Interviewer: The target is a bacterial BrnT family toxin: MAIGFEWDERKRASNERKHGVDLLRAARIFEGEVLEAPDRRRDYGEPRFIAIGLVGDDCFVLVWTPRNGRRRLISAWKGGRDERQIHQDRVSGRNPRDG

The starting design is a nanobody: EVQLQESGGGLVQAGGSLRLSCAASGRTFSILMMGWFRQAPGKEREFVAEIIRSDGSTYYADSVKGRFTISRDNAKNTVYLQMNSLKPEDTAVYYCAAITVELLEWSYWGQGTQVTVSS

How does it sit?

Designer: All structures and outcomes here come from prediction, with nothing measured in a lab. Numbering runs sequentially along each chain, without an antibody scheme. CDR1 lies against target V61, W77 and I86. CDR2 reaches target K18, H19 and the stretch from W77 to E83. CDR3 covers the target's strands and meets its R40 and R41, while binder E50 pairs with target R41 and R42.

Interviewer: Take R53->Y with L104->W. Binder R53 forms salt bridges with target D82 and E83, and L104 rests on target L35, E36, A37, I50 and I52. What happens?

Designer: The modelled interface deteriorates. Y53 finds no lasting partner, and the nanobody shifts, with W104 against target I50, V61 and W77 and its backbone bonded to that of target R40 and R41. Lost charge pairing or added bulk could be responsible.

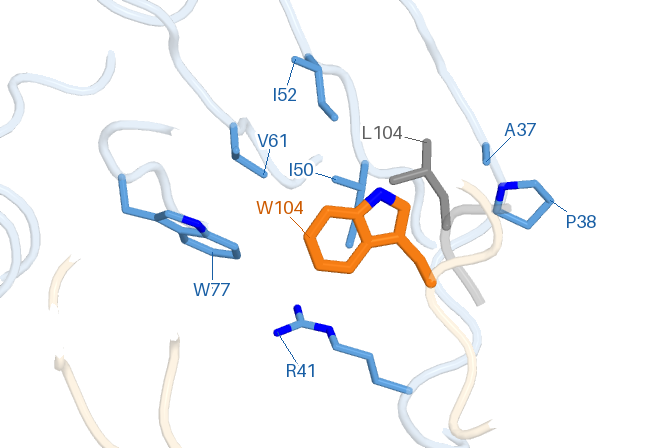
L104->W near target I50, V61 and W77, with the old side chain gray, the new one orange and target residues blue. Here and below, any dashes link polar atoms that lie close in one sampled model; a bond that most other predictions lack is treated as absent in the text.

Interviewer: What about S54->G? The serine hydrogen-bonds to the backbone of target K78 and touches target G79.

Designer: It is predicted to impair binding severely. Glycine only grazes K78, and binder R53 loses its bridge to target E83. The serine's hydrogen bond probably steadies this loop.

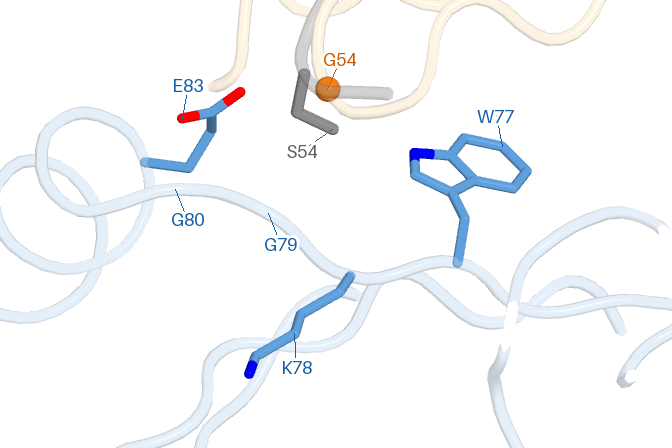
S54->G beside target K78, G79 and E83.

Interviewer: And I52->F with D55->G? Binder I52 leans on target W77, and D55 hydrogen-bonds to target H19.

Designer: This mutant underperforms badly in silico and has no reliable placement. The ring may crowd W77, and glycine has no side chain to offer H19, but I can't separate the two.

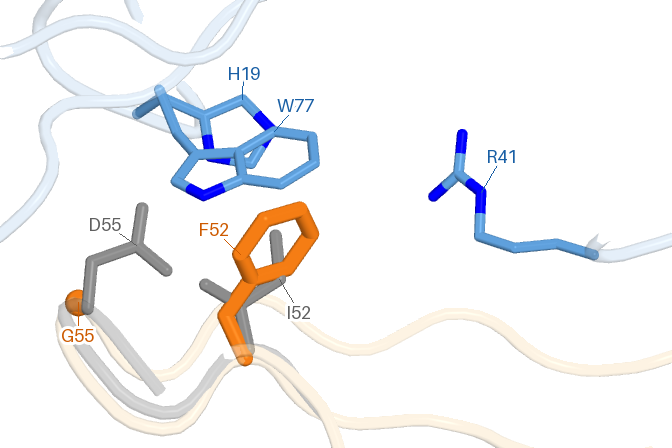
I52->F and D55->G laid onto the earlier pose, near target H19, R41 and W77.

Interviewer: Binder L32 nestles against target V61 and W77. How does L32->K fare?

Designer: The modelled interface deteriorates sharply, leaving the binding position uncertain. The likely cost is putting a charge on a nonpolar patch.

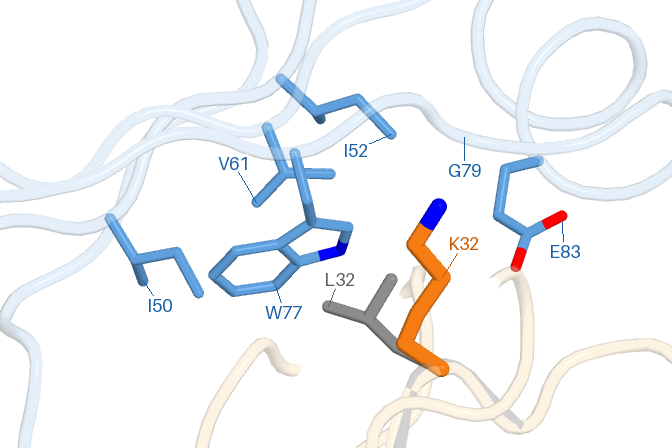
L32->K laid onto the earlier pose, near target V61, W77 and E83.

Interviewer: Consider E50->K with Y59->S. Binder E50 bridges to target R41 and R42, while Y59 lies along target K18 and H19, hydrogen-bonding to the histidine.

Designer: The pair is predicted to impair binding greatly, and no trustworthy arrangement emerges. Lysine would face like charges, and serine is too short to replace the ring. Either could be enough.

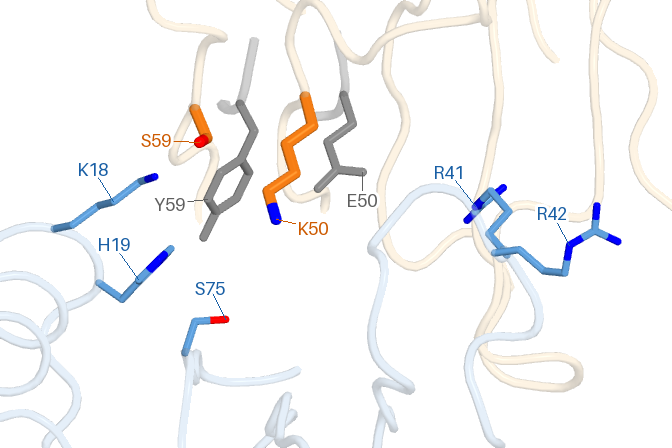
E50->K and Y59->S with target K18, H19, R41 and R42.

Interviewer: Suppose that tyrosine changes as Y59->R, alongside E102->D. Binder E102 touches target I86 and R90.

Designer: That underperforms by a wide margin in silico, without a dependable docked position. Arginine near target K18 may be repelled, and aspartate has less reach. Both mutants lacking Y59 suggest its ring matters, though each carries another swap.

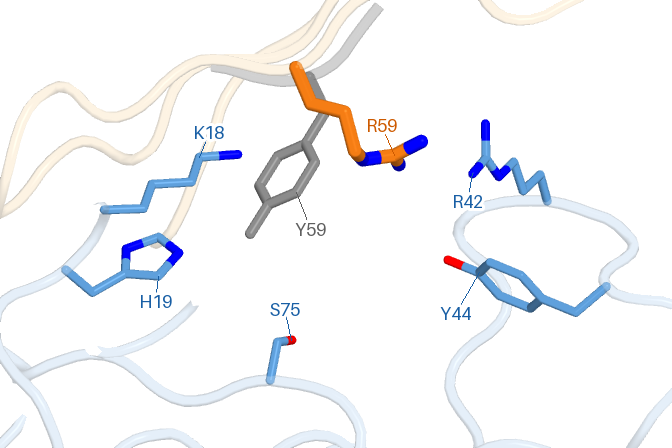
Y59->R near target K18, H19 and R42.

Interviewer: How about V101->S with L103->V? Binder V101 sits among target I52, E83 and I86, whereas L103 just brushes target A37.

Designer: The modelled interface deteriorates a great deal. S101 only skims those neighbors, V103 remains marginal, and CDR2 loses contacts with target K18, G79 and E83. I suspect the loss of valine's nonpolar fit at 101, though that swap isn't isolated.

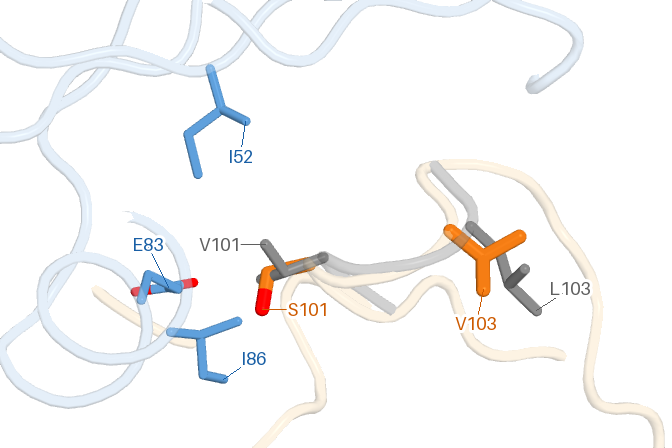
V101->S and L103->V with target I52, E83 and I86.

Interviewer: What does R53->K do to the position that pairs with target D82 and E83?

Designer: It is predicted to improve binding, and this mutant becomes the working design in place of the starting one. Lysine keeps the bridge to D82 but not to E83. Its smaller charged tip may fit more easily, though the contacts alone don't explain the gain.

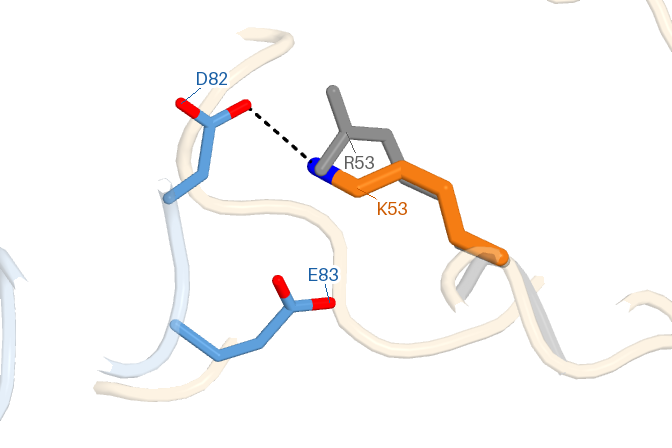
R53->K beside target D82 and E83.

Interviewer: And L103->D, where the binder's leucine has only that faint contact with target A37?

Designer: The modelled interface is essentially unchanged, so the working design keeps leucine. Aspartate is just as peripheral, which probably explains the tolerance.

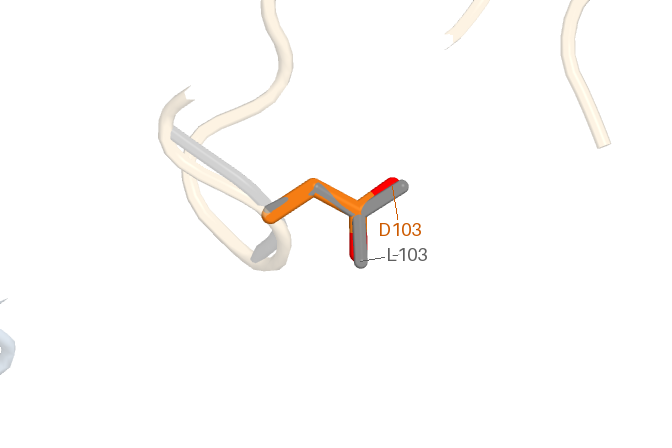
L103->D, with no target residue close enough to be drawn.

Interviewer: Take M33->F with I99->L. Both binder residues touch target R41, and M33 also meets target W77.

Designer: The mutant underperforms the working design in silico. Both replacements keep those partners, but binder L104 loses target I50. A rigid ring may fit less well than flexible methionine and nudge CDR3.

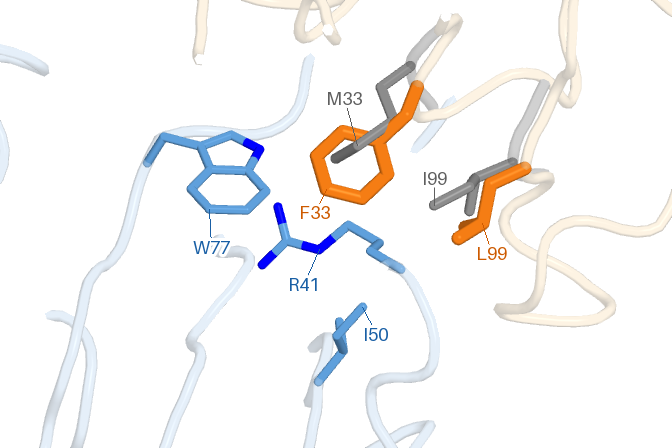
M33->F and I99->L with target R41, I50 and W77.

Interviewer: What of T58->W with W106->D? The backbone of binder T58 bonds to target K18, and W106 lies against target R41 and hydrogen-bonds to its backbone.

Designer: Together they are predicted to impair binding. W58 keeps the backbone bond, but D106 has no consistent partner. Framework contacts appear, including binder F37 against target R41 and R42, yet apparently don't compensate. Losing the tryptophan at 106 seems the likelier cause.

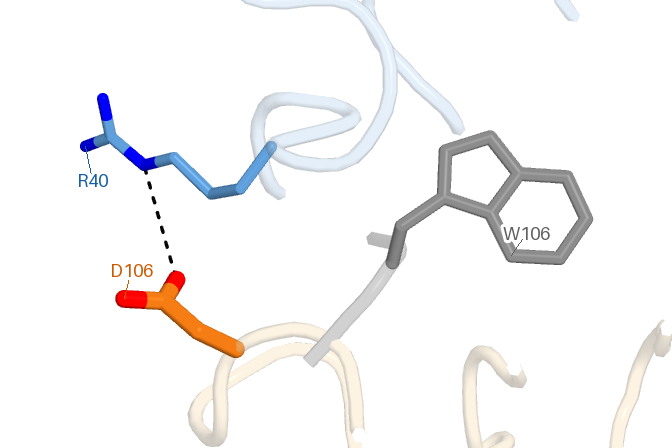
W106->D near target R40, with the old binder laid onto the new pose.

Interviewer: How does S54->R fare, at the serine beside target K78 and G79?

Designer: The modelled interface deteriorates drastically, and the nanobody can't be placed with confidence. A long, charged side chain presumably cannot reproduce serine's close bond to the target backbone.

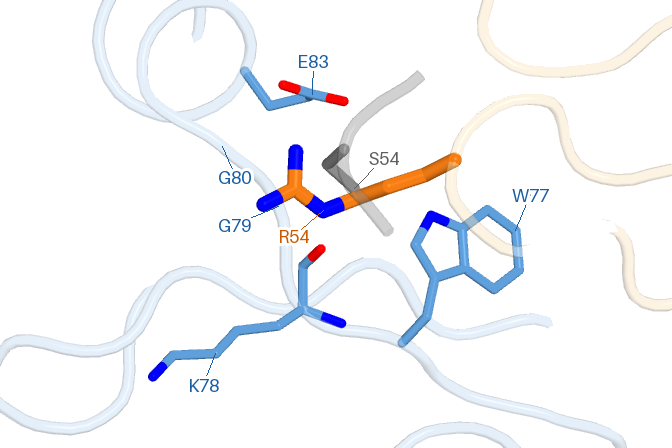
S54->R near target W77, K78 and G79.

Interviewer: Now I99->L with E105->D. Binder I99 touches target R41. E105, which bridges to target R40 in the starting design, only grazes it in the working design.

Designer: This mutant outperforms in silico and becomes the working design, keeping K53. L99 still meets R41 and D105 still only grazes R40, so the contacts offer no explanation, and neither swap can take the credit alone. It does make M33->F the likelier culprit in the earlier pair.

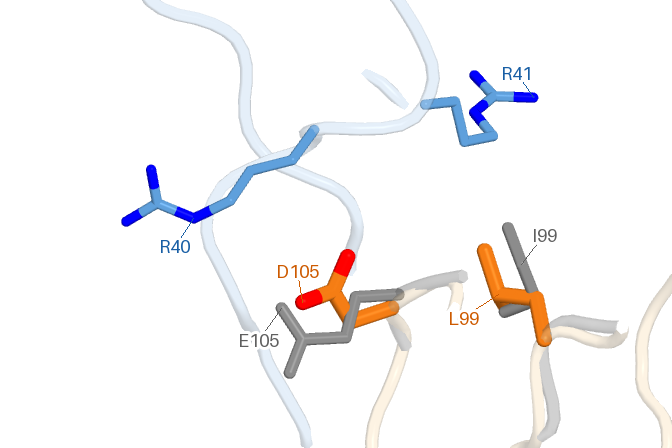
I99->L and E105->D beside target R40 and R41.

Interviewer: What about L32->N with S57->A? Binder L32 now rests on target V61 and E83, and S57 hydrogen-bonds to target H19.

Designer: A large impairment of binding is predicted. N32 gains a hydrogen bond to E83 but gives up V61, and A57 merely skims target K18 and H19. Like the lysine result, this suggests position 32 prefers a nonpolar side chain, though the lost serine bond may contribute.

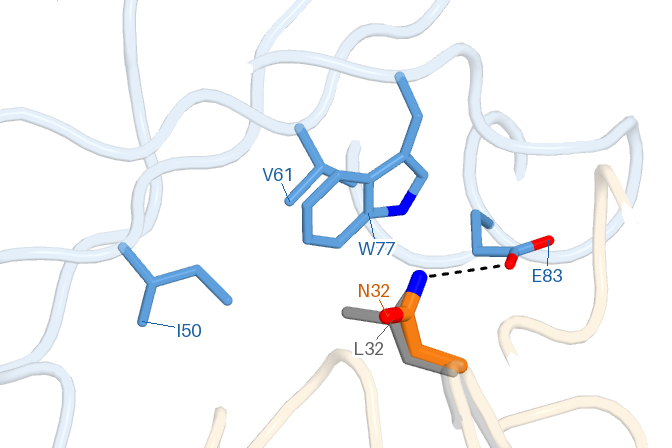
L32->N near target V61, W77 and E83.

Interviewer: And S30->G? That binder serine makes only glancing contact with target I86.

Designer: The modelled interface deteriorates. Glycine's contact is similarly faint, so the contacts don't account for it. Extra flexibility in CDR1 is one possibility.

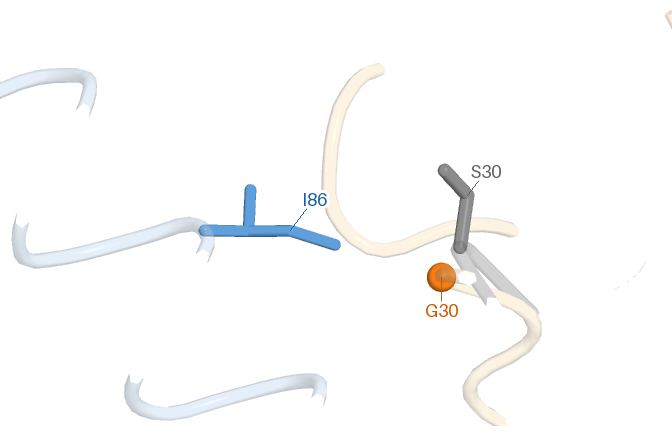
S30->G near target I86.

Interviewer: What does S54->Y do, in place of the serine that bonds to the backbone of target K78?

Designer: It underperforms in silico, so the serine stays. Tyrosine spreads over target K78, G79 and G80 but lacks the hydrogen bond. Glycine, arginine and tyrosine all fall short, which suggests the spot needs a small hydrogen-bonding side chain.

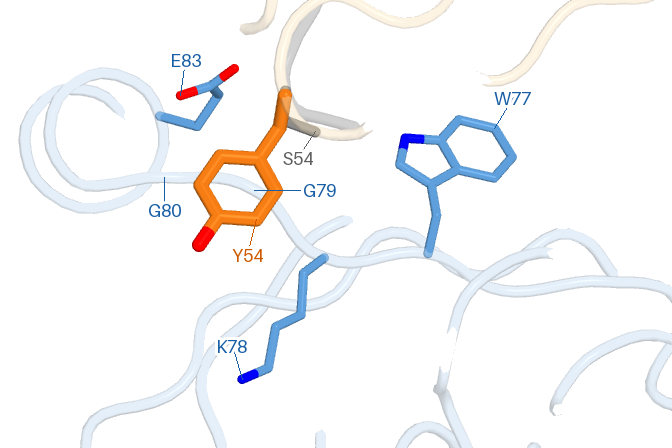
S54->Y against target K78, G79 and G80.

Interviewer: Which design comes out best overall?

Designer: The one carrying R53->K, I99->L and E105->D: EVQLQESGGGLVQAGGSLRLSCAASGRTFSILMMGWFRQAPGKEREFVAEIIKSDGSTYYADSVKGRFTISRDNAKNTVYLQMNSLKPEDTAVYYCAALTVELLDWSYWGQGTQVTVSS

It far outperforms the starting design in silico, and its interface is predicted with confidence.

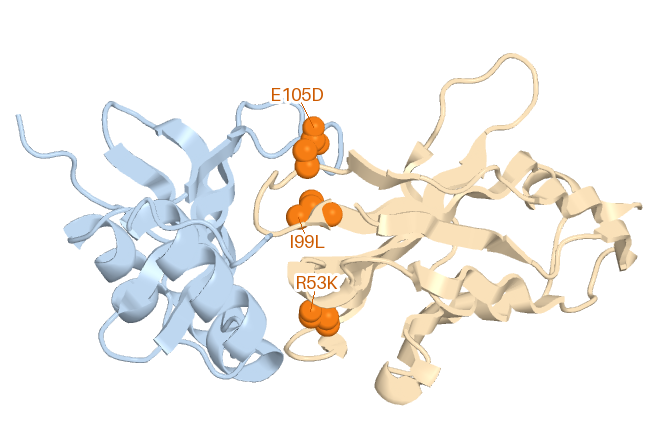
The final complex, with the target pale blue, the binder pale orange and side chains that differ from the start as orange spheres.

Interviewer: So what does this target want from a binder?

Designer: The predictions favor nonpolar side chains of moderate size on its hydrophobic face: binder L32 at target V61, M33 and I52 at target W77, V101 by target I86, and L104 across the strands. Around target R41 and R42 they favor acidic E50, with L99 and W106 against R41. In CDR2 they favor lysine at 53 for target D82, serine at 54 for the backbone of target K78, and D55, S57 and Y59 bonding to target H19. Many of these preferences rest on paired swaps, so the single swaps at 32, 53 and 54 give the firmest evidence.

Binder position 103 tolerates a charge, and the best design has aspartate at 105 without a salt bridge. The predictions argue against polar groups at 32 or 101, larger rings at 33, 52 or 104, positive charge facing the target's basic residues, and glycine at 30 or 54.